The target is a C40 family peptidase from Bacilli.

Target sequence: MDGGNFHYGELISEYIGGSGANISGDFKIVLAEIEKYQGWPYKWGGKSPTQGFDCSGLTSWGLKQIGIDLPSYALSQYELTEPIDPSQAQPGDLIFFKGTYQSPDHISHVGFYIDENTMYDSENAGIGYHSWKTPYWQQHFAGIHRVKR

Starting binder sequence: LSPRNRRARDEDERLLREIAARLGIRPYGIEPNIAESEDDEDDDGLVYRGHTIRIDRRDVTPEQLARLRRAVMERVGPNVEIEVEDR

All structures and outcomes here are computed rather than measured, so real binding may differ.

## Step 1: I34F

What does I34F, in the binder's first strand, do to the starting design?

Computed binding goes down sharply, so the starting design remains the template, the best design so far. Both isoleucine and phenylalanine only graze target W44, and the contacts do not explain the loss.

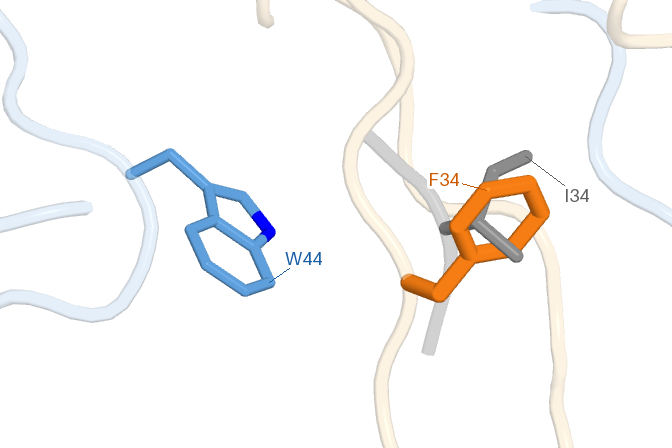
I34F beside target W44, with the old side chain gray, the new one orange and the target blue. Only one of the repeated predictions is pictured each time, with dashes for its possible hydrogen bonds; the text counts only contacts that most of the models share.

## Step 2: R49Y+M73E+V80A+E81V

How does the template respond to R49Y+M73E+V80A+E81V?

Predicted binding is much weaker, and the variant cannot be placed reliably. In the template, binder R49 rests on target Y73 and Y101, binder M73 on target Y136 and W137, and binder E81 forms a salt bridge with target K43. Removing that charge pair or putting a carboxylate against aromatic rings could hurt, but neither is tested alone.

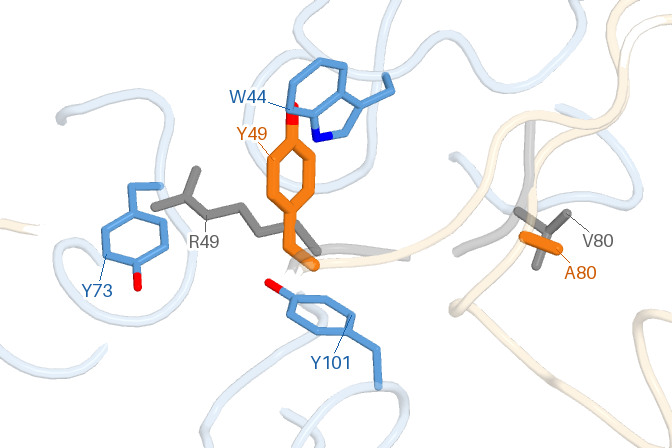
R49Y and V80A overlaid on the template's pose, with target W44, Y73 and Y101.

## Step 3: S37P+M73R+V76Y+N79H

What follows from S37P+M73R+V76Y+N79H, spread over the loops and second helix?

The variant comes out far behind in the prediction, with no dependable bound arrangement. Binder N79 normally hydrogen-bonds to target Y42, T100 and H109, a network that a histidine ring may fit poorly. With four simultaneous edits, the cause remains open.

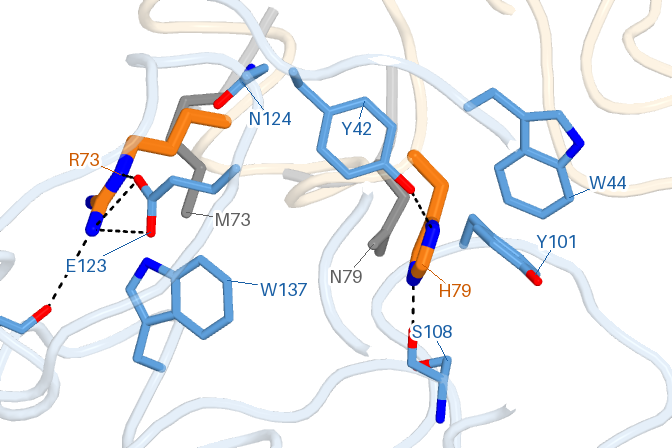
N79H and M73R among target residues including Y42, Y101, E123 and W137.

## Step 4: Y48F

What happens when Y48F removes a hydroxyl from the second strand?

Predicted affinity is about the same, and the template is kept. Either ring makes only glancing contact with target Y101 and Q102, which suggests that the hydroxyl contributes little.

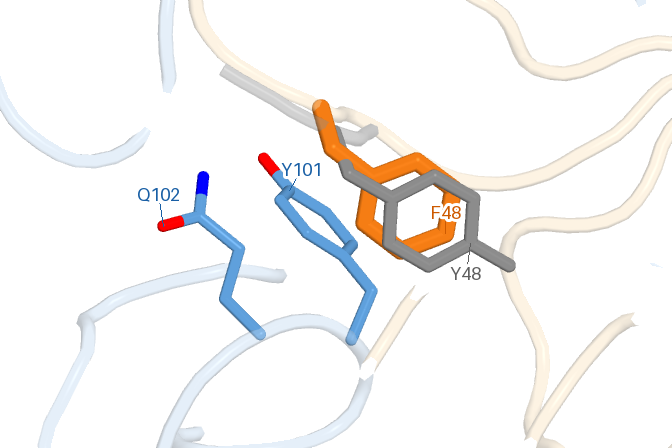
Y48F next to target Y101 and Q102.

## Step 5: S37D+L46A+R49Y+V80I

Where does S37D+L46A+R49Y+V80I stand against the template?

It comes out behind in the prediction and is dropped. Like the arginine it replaces, binder Y49 lies against target Y73 and Y101. It also hydrogen-bonds to target Y73 and, along with binder A35, leans on target W44. Binder positions 37 and 46 have no lasting contact, and position 80 stays marginal. The added contacts do not explain the decline; a cost within the binder's own fold is one possibility.

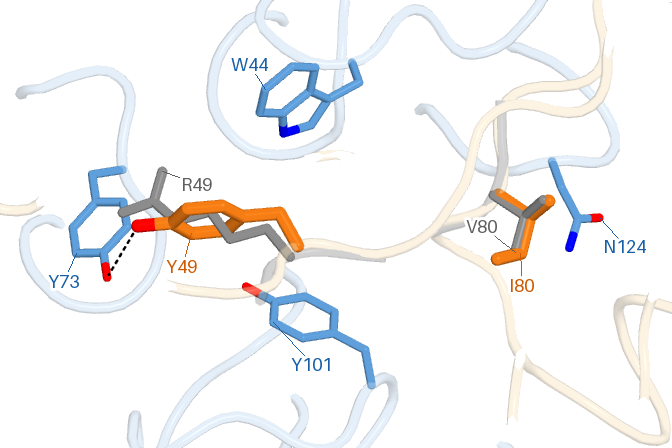
R49Y and V80I with target W44, Y73, Y101 and N124.

## Step 6: E38S+V72L+N79D+E81A

What is the effect of E38S+V72L+N79D+E81A?

The set is predicted to impair binding severely. Binder D79 keeps the hydrogen bonds to target T100 and H109 but loses the one to Y42. Binder A81 still touches target Y42, yet gives up the salt bridge to K43 and the hydrogen bond to the W44 backbone. These polar losses plausibly matter, though their shares cannot be separated.

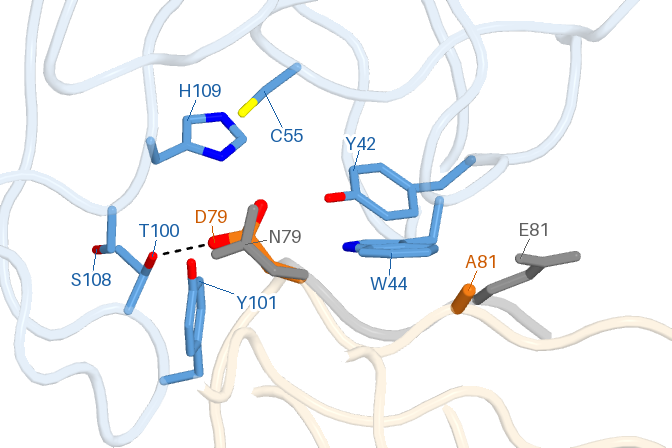
N79D and E81A with target residues including Y42, W44, T100 and H109.

## Step 7: R4K+N33H+A35S+G50D

Which way does R4K+N33H+A35S+G50D move the prediction?

Predicted affinity is far lower, and the binder's placement becomes uncertain. In the template, binder R4 meets target S103, binder N33 and, faintly, A35 meet target W44, and binder G50 skims target Y101. Bulk or charge beside those rings may be unwelcome, but no single edit can be blamed.

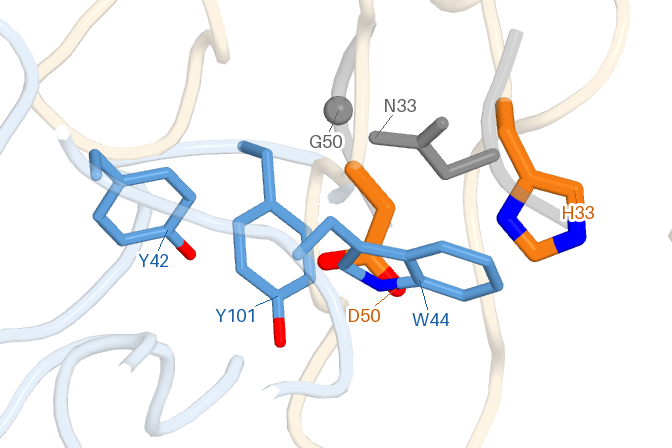
G50D and N33H overlaid on the template's pose, with target Y42, W44 and Y101.

## Step 8: I34L+R69N+G77V+E81Q

How does the binder fare with I34L+R69N+G77V+E81Q?

Computed binding goes down steeply, leaving no trustworthy pose. Binder R69 and the backbone of G77 ordinarily hydrogen-bond to target N124. Valine may distort the glycine's loop, while glutamine at binder position 81 lacks the charge that pairs with target K43. Both explanations are tentative.

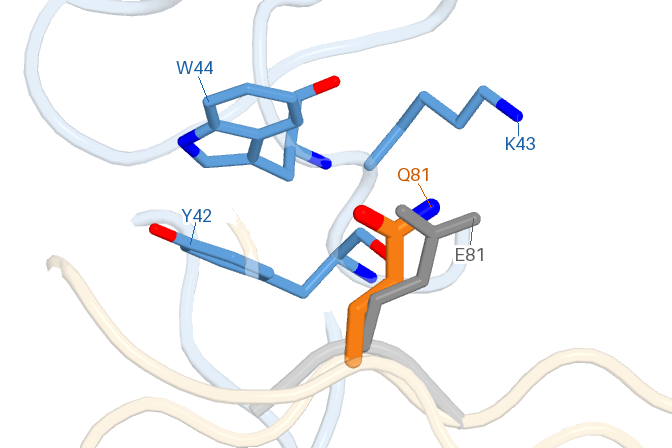
E81Q overlaid on the template's pose, with target Y42, K43 and W44.

## Step 9: P78V

What does P78V do in the loop after the second helix?

Predicted binding is much weaker, and no clear docking emerges. Binder P78 nestles among target T100, H109, Y136 and W137, and its backbone hydrogen-bonds to that of target N124. Proline's ring restricts the backbone, so it probably holds a loop shape that valine, despite its similar size, does not.

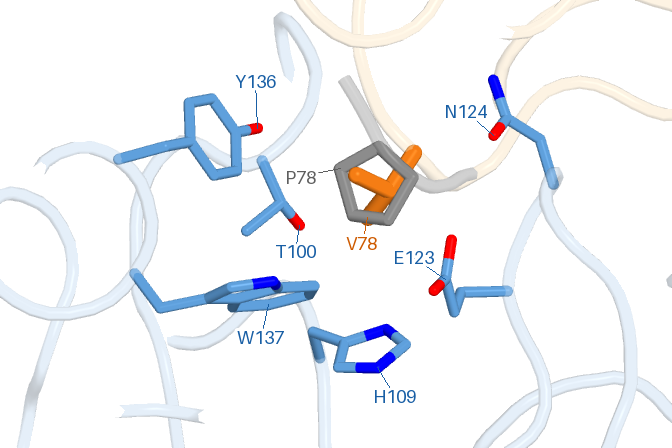
P78V amid target T100, H109, E123, N124, Y136 and W137.

## Step 10: N33L

What comes of N33L, which trades an amide for a hydrocarbon in the first strand?

The edit is predicted to impair binding greatly, and the complex is poorly defined. Binder N33 sits against target W44. Leucine might seem a natural partner for tryptophan, but the result suggests that asparagine's flat, polar amide offers something that hydrophobicity cannot replace.

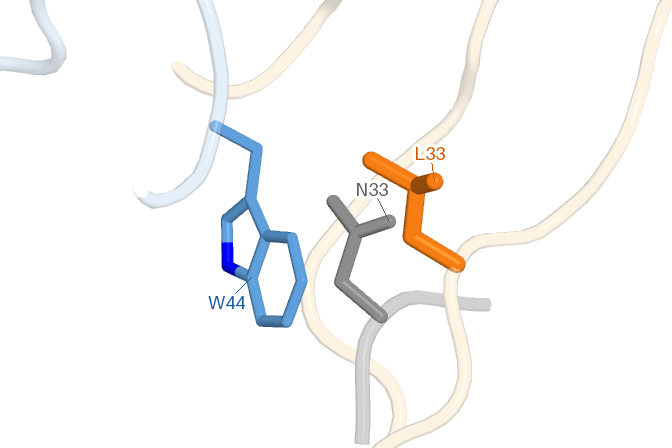
N33L beside target W44.

## Step 11: A8E+V76I+E81K+E83H

How does A8E+V76I+E81K+E83H, which alters several charges, compare with the template?

It falls far behind in the prediction, without a settled position on the target. E81K puts a positive charge where the binder had a salt bridge to target K43, and E83H removes another acid near that lysine. Repulsion is a reasonable guess, although A8E also alters a contact with target Q102.

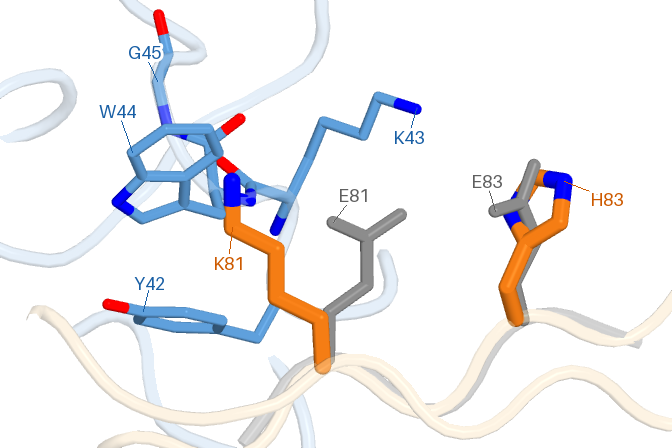
E81K and E83H overlaid on the template's pose, with target Y42, K43, W44 and G45.

## Step 12: R49V+V76I+G77R+V80L

What results from R49V+V76I+G77R+V80L?

Predicted affinity is much lower, and the new contacts cannot be read reliably. Valine at binder position 49 may be too short to reach target Y73 and Y101 as arginine does. G77R also replaces the flexible glycine whose backbone bonds to target N124. Either could contribute, as could the two milder swaps.

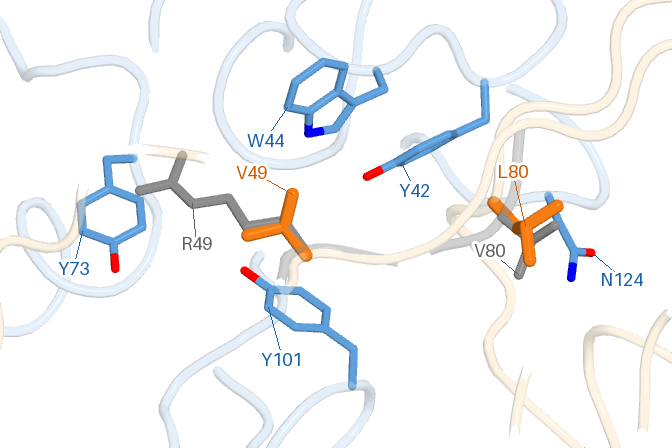
R49V and V80L overlaid on the template's pose, with target Y42, W44, Y73, Y101 and N124.

## Step 13: P78I

What happens with P78I, which puts a larger hydrophobic residue in the loop?

Computed binding goes down heavily, and no convincing pose is found. Isoleucine, like valine, branches close to the backbone and lacks proline's ring. The two results suggest that the site lined by target T100, H109 and W137 depends on proline's shape.

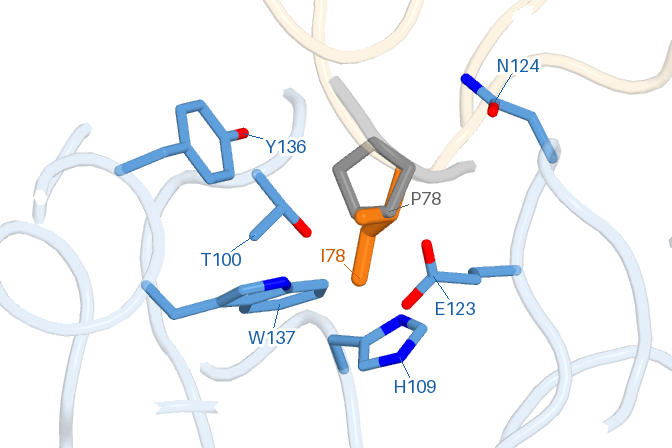
P78I overlaid on the template's pose, with target residues including T100, H109, N124 and W137.

## Step 14: R4E+Y48M+R69M+E83D

Where does R4E+Y48M+R69M+E83D leave the design?

It comes out ahead in the prediction and becomes the template, carrying all four edits forward. Binder E4 loses the arginine's contact with target S103, while neighboring binder N5 gains a hydrogen bond to the backbone of target Q102. In the second helix, binder R69 bonds to the backbone of target N124, whereas M69 bonds to that residue through its own backbone. Binder M48 and D83 only brush target Y101 and K43, respectively. These modest shifts do not reveal which edit helps.

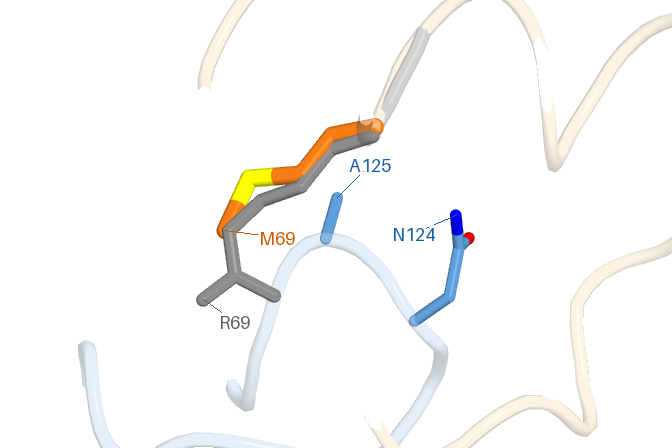
R69M with target N124 and A125.

## Step 15: N33E

What does N33E, an acid in the first strand, do to the new template?

Predicted binding is far weaker. Binder E33 still lies on target W44, and binder M69 picks up target A125. However, binder N5 and A8 lose their hydrogen bond and packing, respectively, with target Q102, and binder R49 loses a hydrogen bond to target Y73. The edit may shift how the whole binder sits.

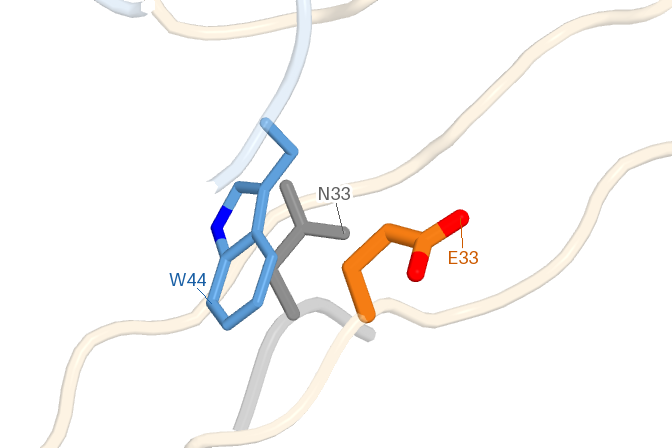
N33E next to target W44.

## Step 16: N33W

How does N33W, a large aromatic residue at the same position, perform?

Predicted affinity is much lower, with the binder's location unresolved. Tryptophan could in principle stack on target W44, but nothing here supports that. Leucine, glutamate and tryptophan all trail asparagine, which points to a need for a small, neutral, polar side chain.

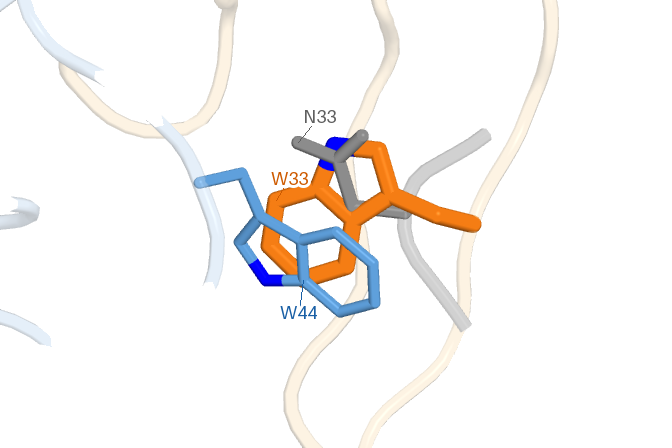
N33W overlaid on the template's pose, with target W44.

## Step 17: A8L+I34A+A35L+N79E

What is the outcome of A8L+I34A+A35L+N79E?

The combination is predicted to impair binding badly and yields no reliable complex. Leucines replace small binder alanines near target Q102 and W44, and glutamate lengthens and charges the binder side chain that bonds to target T100 and H109. Crowding is plausible, but its source is not isolated.

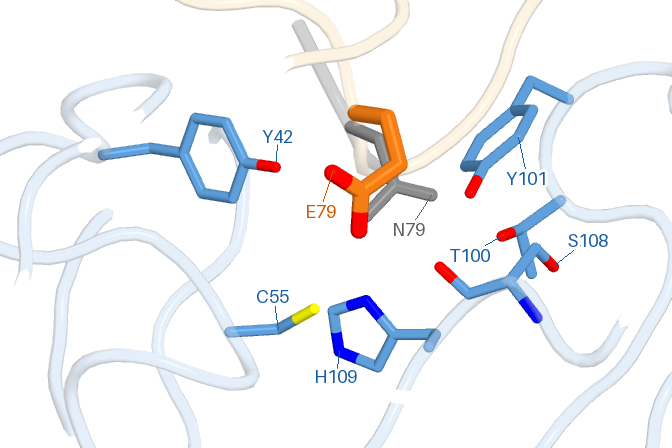
N79E overlaid on the template's pose, with target residues including Y42, T100, Y101 and H109.

## Step 18: M73R

What does M73R, in the second helix, do by itself?

Computed binding goes up, and the edit joins the template. The methionine rests on target Y136 and W137. Binder R73 stays against W137, bonds to it through its own backbone, and adds a salt bridge to target E123 and a hydrogen bond to the backbone of target S131. Arginine's long stem and charged tip appear to suit this mixed aromatic and acidic patch.

Elsewhere, binder M48, M69 and V72 settle against target Y101, A125 and N124, respectively. Binder N5 and N79 lose their hydrogen bonds to target Q102 and Y42, and binder P78 loses its packing against target Y136. The same edit appears in step 3, so that loss probably reflects its companions or the earlier template.

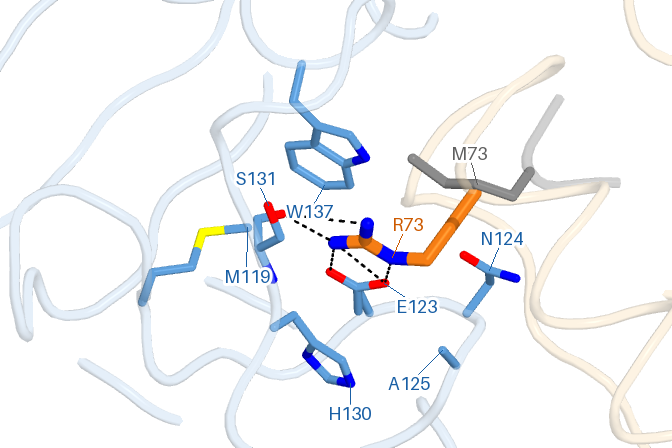
M73R with target residues including E123, N124, S131 and W137.

## The resulting design

The best design overall carries R4E+Y48M+R69M+M73R+E83D. Its predicted binding is much stronger than that of the start, and its interface is modelled with confidence.

Final binder sequence: LSPENRRARDEDERLLREIAARLGIRPYGIEPNIAESEDDEDDDGLVMRGHTIRIDRRDVTPEQLARLMRAVRERVGPNVEIDVEDR

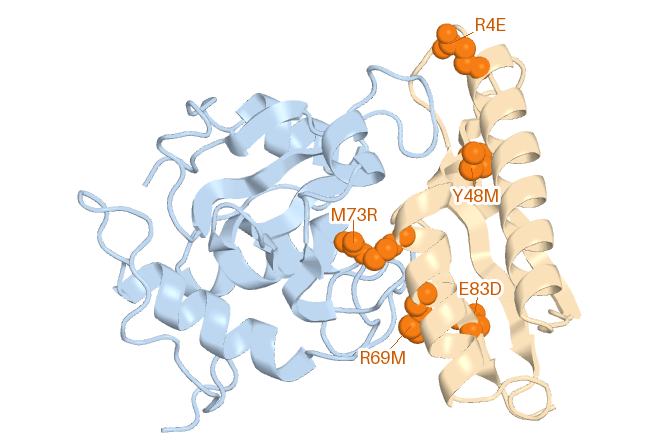
The whole final complex, with the target pale blue, the binder pale orange and the side chains that differ from the start as orange spheres.

## What this target wants

The clearest evidence comes from single edits. The predictions favor proline at binder position 78, against target T100, H109, E123 and W137, with its backbone bonded to N124. They also favor asparagine at binder position 33, against target W44, and arginine over methionine at binder position 73, reaching target E123 and S131.

Contacts and grouped edits give less certain support for keeping binder E81 as the acid paired with target K43, binder N79 as a compact amide near target T100 and S108, binder R49 as a long side chain across target Y73 and Y101, and glycine at binder position 77. Binder position 48 appears more tolerant.

The predictions argue against valine or isoleucine at binder position 78, leucine, glutamate or tryptophan at 33, and phenylalanine at 34. Every set that replaces binder N79 or E81 also has far lower predicted affinity. Although this surface is rich in aromatic rings, the predictions favor meeting it with a well-shaped loop and accurately placed polar groups over simply adding hydrophobic bulk.